The target was a YwqJ-like deaminase, possibly a single domain of the full protein. Its binding site consisted of two helical stretches and a loop segment.

Target sequence: MQHEPGTLLYDPATDKVGEYQDRSGPYAMLRPVGGGREWQADPTALRPATTQERLSAGVRAANQRARTDAPFLVDIGAPRPPVPTPDCAECVDLAARRADARATHDYSAETDANVLLRSHQRREHQD

Starting binder, a minibinder of 65 residues: SPDERRRRREALIAHAQRVYDDLKREGKLSDDQEKLARAFFKDIAENPLEPNVQPVLEMFLDELQ

Folding the sequences together gives this model.
Amino acid sequence: MQHEPGTLLYDPATDKVGEYQDRSGPYAMLRPVGGGREWQADPTALRPATTQERLSAGVRAANQRARTDAPFLVDIGAPRPPVPTPDCAECVDLAARRADARATHDYSAETDANVLLRSHQRREHQD
Amino acid sequence: SPDERRRRREALIAHAQRVYDDLKREGKLSDDQEKLARAFFKDIAENPLEPNVQPVLEMFLDELQ
């Protein structure tokens, strides 16, 4: 069983979520969310992390970074900011709301605009 | 400043709580979304958070759509 590097997997043997790195002999190598020492896992026991497990791992990684002053967090699968469709008035409006939020450092409004734009595109522009 | 970053984190969490409360009041959440939200806010409350929590909050709010 092969996973793409970067995939977040749940390891039942350790009850942890890790980021798939590579295979090492009979083992999958997983890296803790938020960084740290890789561990060996049974690749046949791994499954994709659920949304709840990914969110929980992200909260713990953010907390661990604050305690250790680590400069970067491992990507927890948070989506990139959506790219508006130029010919869609609603996309343009939401992107403008996002730009205004960024200019005024309104992080809540920026978050809302991203969520709304992504939801709109999923409904109207996704296959 | 550390104080400004903490206030920003608190404001973002409070905002996510308000969005959740609104959706719940409007009857727009599934049972799975209620379970997700309950677990998420429990995790948030148990961990004094690093100021840059915006990506995890955005991911959470995406799941409520």

One of the target's helical stretches ran from Thr51 to Arg67 and exposed the nonpolar Leu55 and Val59. The other, from Tyr107 to Arg122, offered aromatic, polar and charged side chains, and the loop segment spanned Ile76 to Pro79. The binder met this surface with three helices and its own loops.

All structures and outcomes here were computed, and none was tested by experiment. Each variant was made by editing the best binder so far, called the parent, and was compared with it.

## Variant 1: R8M and M59I

When it came to R8M and M59I, predicted binding got far worse. In the parent, Arg8 of the first helix lay against the target's Tyr107 and hydrogen-bonded to it, while Met59 of the third helix rested on the target's Arg54, Leu55 and Ile76. Methionine cannot donate that hydrogen bond, and isoleucine is shorter and stiffer than methionine. Either edit might have mattered, but the variant could not be placed reliably on the target, so its contacts were unknown.

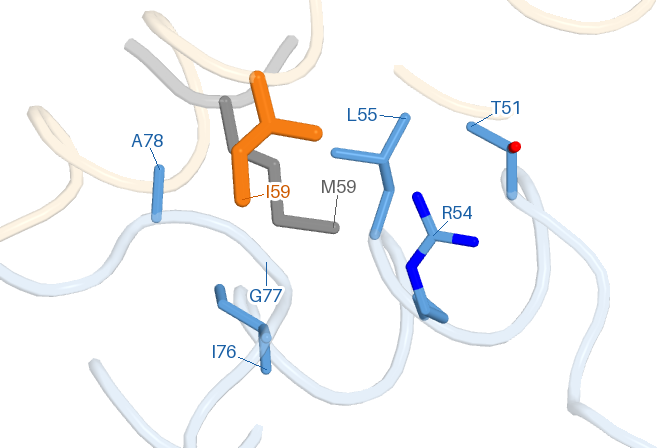
The binder's M59I edit near the target's Arg54, Leu55 and Ile76, with the old side chain in gray, the new one in orange and target residues in blue. These views use one predicted model apiece and draw its polar contacts as dashes; the description keeps to bonds found in a majority of the models.

## Variant 2: E50D and P55L

Introducing E50D and P55L gave looser predicted binding and no dependable model of the complex. The binder's loop residue Glu50 had only grazed the target's Ala62 and Ala66, and its Pro55, in the third helix, had scarcely reached the target's Ala78. Such faint contacts did not explain the loss. Removing the proline may have altered the backbone near the start of that helix.

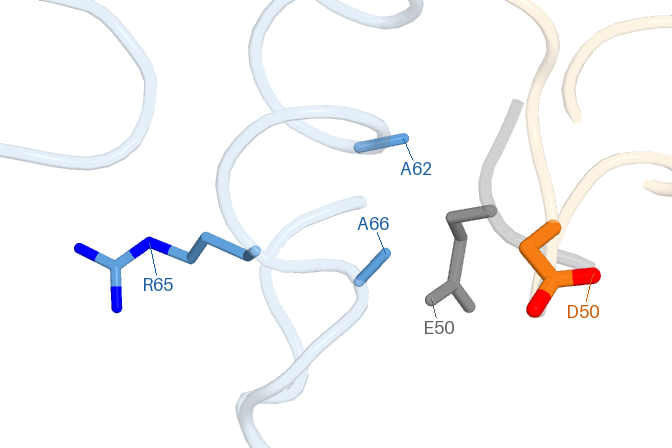
The binder's E50D edit beside the target's Ala62, Arg65 and Ala66.

## Variant 3: V56I, E58D and F60Y

The next edits were V56I, E58D and F60Y, all in the third helix. Predicted affinity worsened sharply, and the binding mode became uncertain. The parent's Val56 had touched the target's Gly58, and its Phe60 had brushed the target's Leu55. Its Glu58 had done more, contacting the target's Thr111, hydrogen-bonding to Asn114 and forming a salt bridge with Arg118. Aspartate keeps the charge but is one carbon shorter, so it may have fallen short of these partners, although the other edits could have contributed.

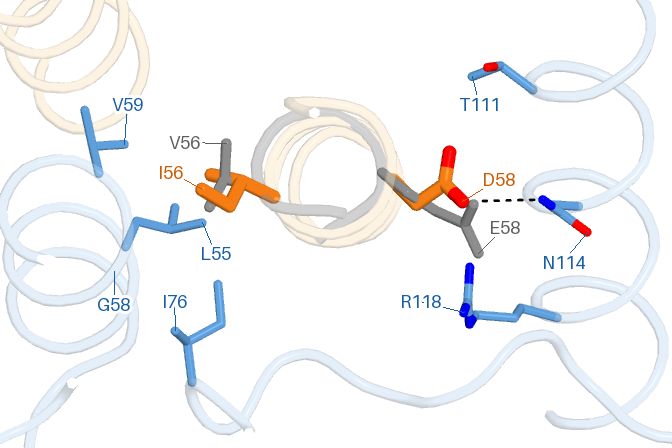
The binder's E58D and V56I edits, with the target's Gly58, Val59, Thr111, Asn114 and Arg118.

## Variant 4: E50A, P51S and N52D

When E50A, P51S and N52D were applied, contact with the target was predicted to strengthen. All lay in the loop before the binder's third helix. Where Glu50 had made only glancing contact, Ala50 settled against the target's Ala62 and Asn63, and its backbone hydrogen-bonded to Asn63. The binder's Ser51 and Asp52 just reached the target's Ala62, where their predecessors had no steady contact, and Asp52 also approached the target's Arg65.

A small side chain plausibly let the loop lie closer, though the edits were not tested separately. The gain came even though the binder's Gln54 lost its hydrogen bond to the backbone of the target's Tyr107. This variant became the parent.

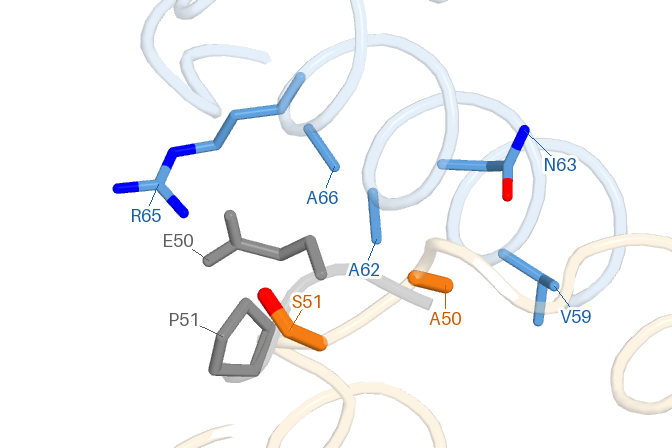
The binder's E50A and P51S edits near the target's Ala62, Asn63 and Ala66.

## Variant 5: A39D, A50P and D62N

With A39D, A50P and D62N, predicted binding stayed about where it was. In the binder's second helix, Asp39 touched the target's Gln52 as alanine had. Pro50 gave up the backbone hydrogen bond to the target's Asn63, but the binder's neighboring Leu49 and Ser51 gained contacts along the same target helix, perhaps compensating. In the third helix, the uncharged Asn62 lost the salt bridge to the target's Arg118 and leaned on Val115 instead. That bridge therefore seemed dispensable in this setting. The parent was kept.

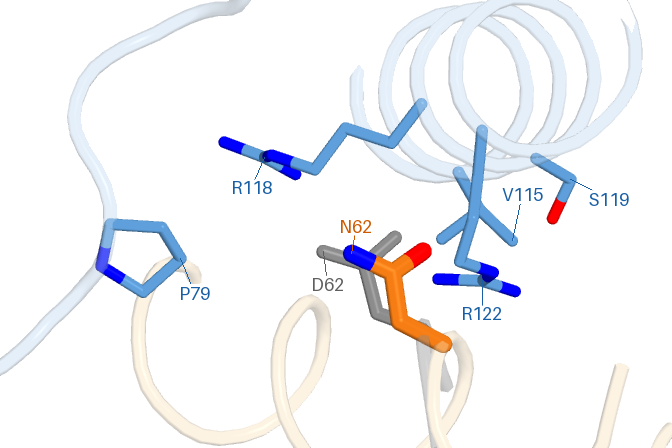
The binder's D62N edit among the target's Val115, Arg118, Ser119 and Arg122.

## Variant 6: H15Q, I44R and D52Y

Introducing H15Q, I44R and D52Y led to much looser predicted binding, with no trustworthy placement. In the parent's first helix, His15 had touched the target's Ser108 and hydrogen-bonded to Asp112, while Ile44 of the second helix had covered the target's Val59. Glutamine might not reproduce the histidine's geometry, and a charged arginine is a poor match for valine. Tyrosine also added bulk at the lightly engaged loop position 52. These effects could not be separated.

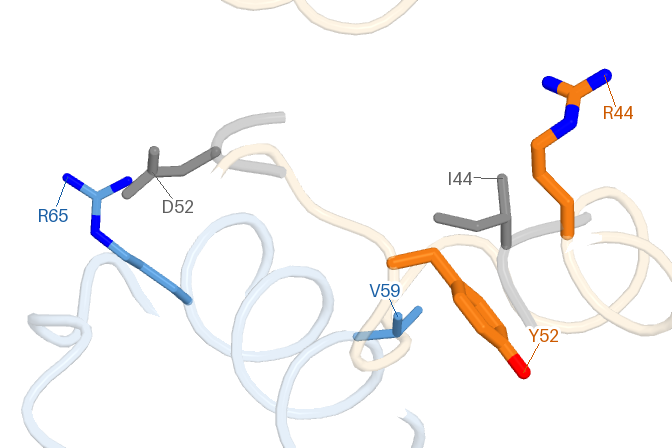
The binder's D52Y and I44R edits, laid onto the parent's pose, with the target's Val59 and Arg65.

## Variant 7: F40Y, A50L and E58F

The next edits were F40Y, A50L and E58F. Predicted affinity fell steeply, and the model did not settle on a reliable complex. The parent's Phe40, in the second helix, had rested on the target's Leu55 and Val59, a nonpolar surface with little to offer a tyrosine hydroxyl. Leucine may have crowded the close approach of the binder's Ala50 to the target's Ala62 and Asn63. Phenylalanine at binder position 58 could make neither the hydrogen bond to the target's Asn114 nor the salt bridge to Arg118.

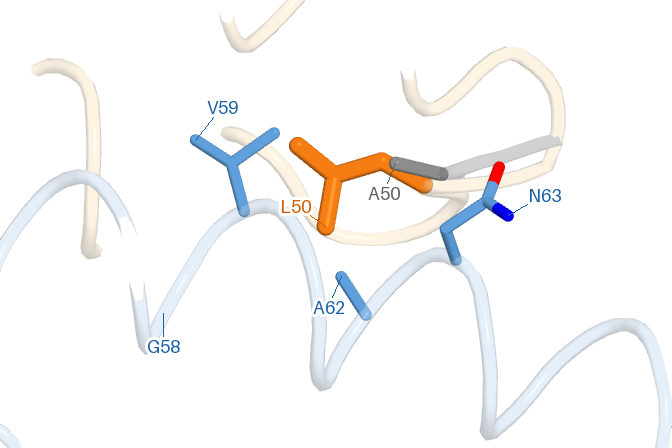
The binder's A50L edit, laid onto the parent's pose, near the target's Val59, Ala62 and Asn63.

## Variant 8: R8Q and M59Q

When R8Q and M59Q were applied, the predicted strength of binding remained about the same. The binder's Gln8 lay against the target's Tyr107, as arginine had in this parent. Its Gln59 left the target's Arg54, Leu55 and Ile76 and touched Pro79 instead. Both positions thus appeared to accept a flexible polar side chain, suggesting that the first variant had not suffered simply from losing arginine and methionine. The edits were not carried forward.

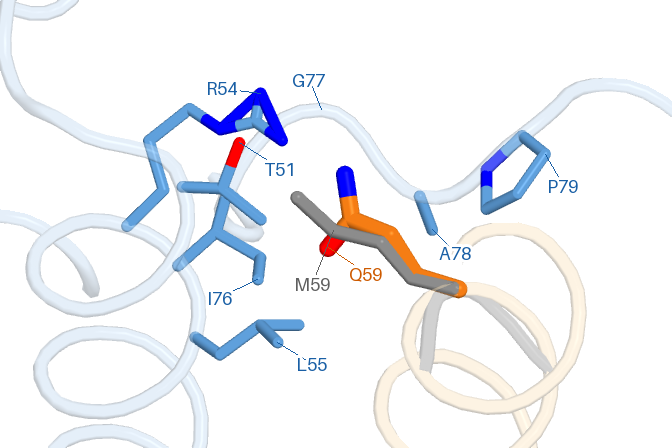
The binder's M59Q edit, with the target's Arg54, Leu55, Ile76 and Pro79.

## Variant 9: L36Y, A39M and A50G

When it came to L36Y, A39M and A50G, predicted binding got far worse, and the binder's position was left in doubt. In the parent's second helix, Leu36 and Ala39 had both met the target's Gln52, with Leu36 also reaching Leu55. Enlarging both may have pushed the helices apart. Glycine at binder position 50 also removed the methyl group beside the target's Ala62 and may have loosened the loop.

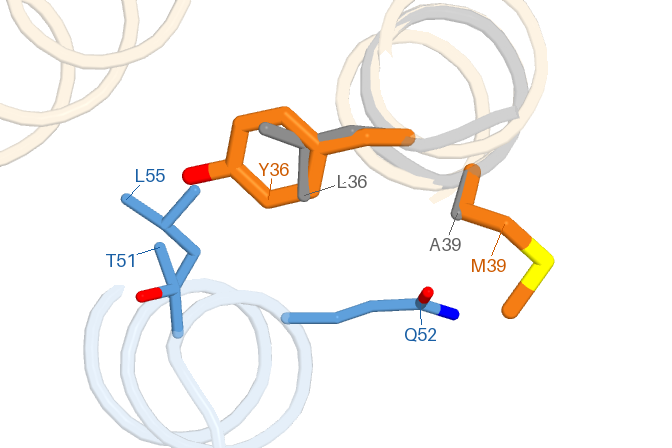
The binder's L36Y and A39M edits, laid onto the parent's pose, near the target's Thr51, Gln52 and Leu55.

## Variant 10: L36I and N47Y

Introducing L36I and N47Y produced far looser predicted binding. The binder's Ile36 touched the target's Thr51 in place of Gln52 and Leu55. In the loop, Tyr47 kept the asparagine's contacts with the target's Val59 and Asn63 and added Arg60. Farther away, the binder's Gln54 lost its hydrogen bond to the target's Thr111, and its Asp62 switched from the target's Arg118 to Arg122. Such distant changes suggested that the binder had shifted as a whole, so the tyrosine's extra contact did not imply a better fit.

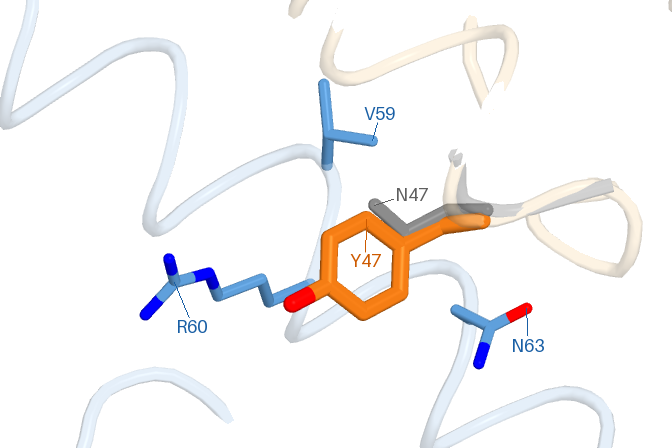
The binder's N47Y edit beside the target's Val59, Arg60 and Asn63.

## Variant 11: F40L and E58K

The next edits were F40L and E58K. Predicted affinity worsened greatly, and no credible binding mode emerged. Leucine offered less surface than the parent's Phe40 for covering the target's Leu55 and Val59. Lysine at binder position 58 put a positive charge where glutamate had paired with the target's Arg118, making repulsion a likely contributor.

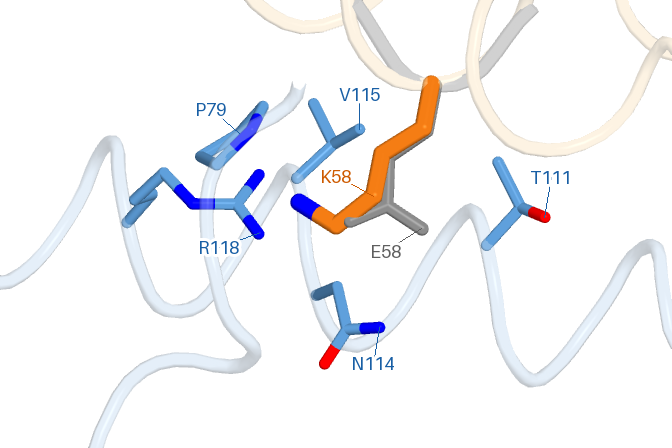
The binder's E58K edit, laid onto the parent's pose, with the target's Thr111, Asn114 and Arg118.

## Variant 12: I44V and N47Q

When I44V and N47Q were applied, contact with the target was predicted to weaken. The binder's Gln47 still touched the target's Val59 and gained hydrogen bonds to Asn63. However, the shorter Val44 hardly reached the target's Val59, and the binder's Val56 lost contact with it too. The new hydrogen bonds apparently did not make up for poorer coverage of this nonpolar residue.

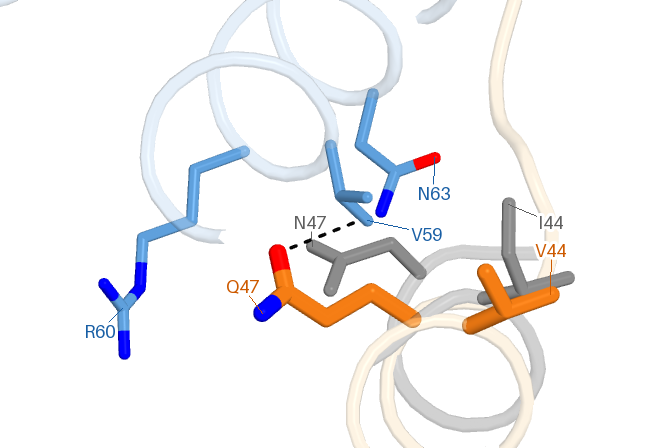
The binder's N47Q and I44V edits near the target's Val59, Arg60 and Asn63.

## Variant 13: L36F, F40W and S51A

With L36F, F40W and S51A, predicted binding got far worse, and the arrangement of the complex was uncertain. The parent's Leu36 and Phe40 sat a helical turn apart and shared the target's Leu55, so larger side chains at both may have overfilled the space. Its Ser51 had merely skimmed the target's Ala62, making that edit a less obvious cause.

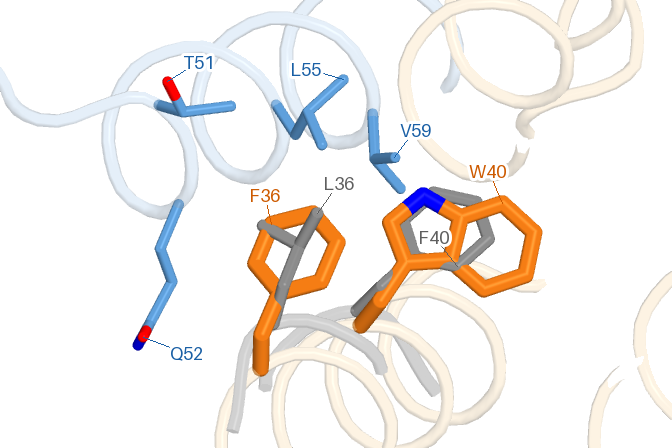
The binder's L36F and F40W edits, with the target's Gln52, Leu55 and Val59.

## Variant 14: Q54Y and M59Q

Introducing Q54Y and M59Q gave much looser predicted binding. In the parent's third helix, Gln54 had touched the target's Tyr107 and hydrogen-bonded to Thr111. Tyr54 instead lay on the target's Glu110 and Thr111, with hydrogen bonds to the Glu110 backbone and Asn114. The binder's Gln59 met the target's Leu55 and Pro79. Meanwhile, its Glu58 lost contact with the target's Thr111, and its Asp62 moved from Arg118 to Arg122.

Because M59Q had been tolerated alongside R8Q in the same parent, the tyrosine was the likelier cause. Its rigid ring may have intruded on the surface used by the binder's Glu58.

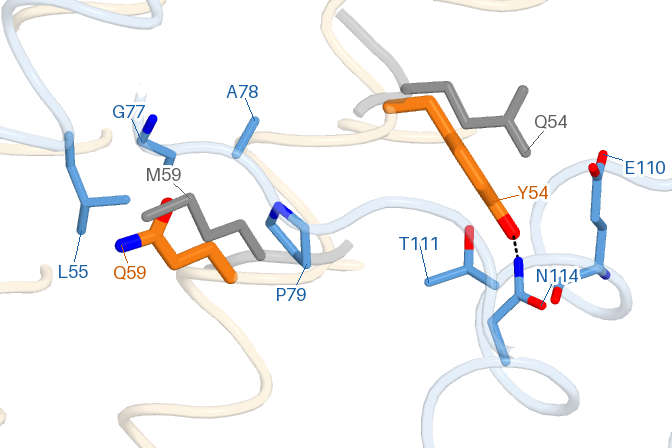
The binder's M59Q and Q54Y edits, with the target's Leu55, Pro79, Glu110, Thr111 and Asn114.

## Variant 15: L49N and V56F

The next edits were L49N and V56F. Predicted affinity improved. In the binder's loop, Asn49 preserved the leucine's contact with the target's Arg67 and its backbone hydrogen bond to Asn63, while fitting more closely against Asn63. In the third helix, Val56 had touched the target's Gly58, Val59 and Ile76, whereas Phe56 spread over Leu55, Gly58, Val59 and Ala78.

Glycine leaves room on a helix surface, which the ring plausibly filled, although neither edit was tested alone. The binder's Leu36 and Phe40 lost their contacts with the target's Leu55 and Val59, respectively, both now reached by the new ring. This variant became the parent.

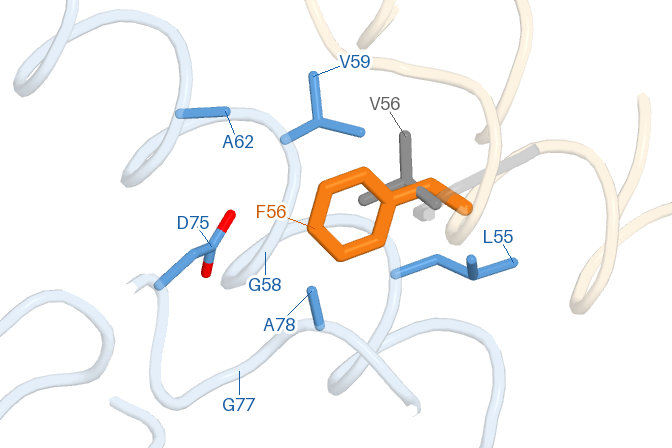
The binder's V56F edit near the target's Leu55, Gly58, Val59 and Ala78.

## Variant 16: Q54R and Q65F

When Q54R and Q65F were applied, contact with the target was predicted to strengthen. The binder's Gln54 had by now only a faint hold, whereas Arg54 lay against the target's Tyr107, an aromatic partner well suited to arginine. At the binder's C-terminus, Gln65 had touched the target's Val115. Phe65 covered both Val115 and Leu116, and its backbone hydrogen-bonded to the target's Ser119. Either edit could have supplied the gain, and both were kept.

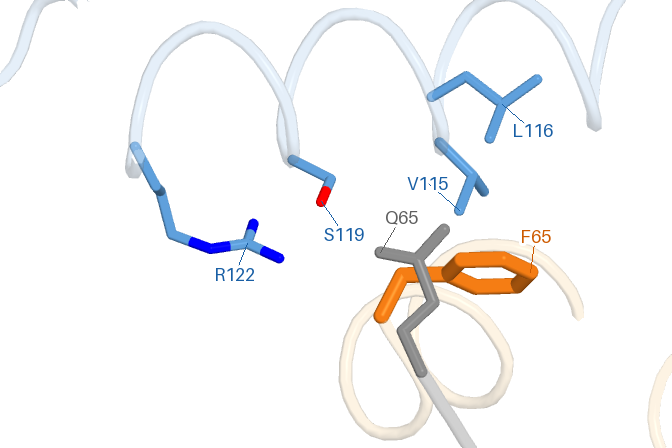
The binder's Q65F edit beside the target's Val115, Leu116 and Ser119.

## The final design

The last variant was the best overall, carrying L49N, E50A, P51S, N52D, Q54R, V56F and Q65F. It was predicted to bind far better than the starting design, and its interface was modelled with confidence.

Final sequence: SPDERRRRREALIAHAQRVYDDLKREGKLSDDQEKLARAFFKDIAENPNASDVRPFLEMFLDELF

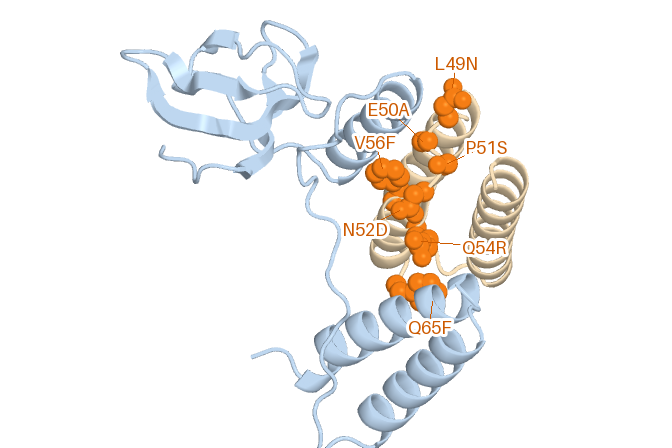
The final complex, with the target in pale blue, the binder in pale orange and the side chains that differ from the start as orange spheres.

## What the target wants from a binder

The predictions favored nonpolar coverage of the target's Leu55, Gly58, Val59 and Ala62, supplied by the binder's Phe40, Ile44 and Phe56, with Leu36 alongside at the target's Gln52. They also favored a close-fitting loop, with a small Ala50 and with Asn47 and Asn49 hydrogen-bonding to the target's Asn63.

On the target's other helical stretch, the favored arrangement placed the binder's Glu58 against Asn114 and Arg118, its His15 against Asp112, its Arg54 against Tyr107 and its Phe65 over Val115 and Leu116. Binder positions 8, 59 and 62 appeared more forgiving, at least toward polar amide side chains.

The predictions argued against shortening or removing the acidic side chain at binder position 58, reshaping Leu36 or Phe40, shrinking or charging Ile44, and placing tyrosine at position 47 or 54. Since every variant combined edits, these preferences remain inferences. Throughout, added hydrogen bonds did not ensure better predicted binding, particularly when established contacts were lost to make them.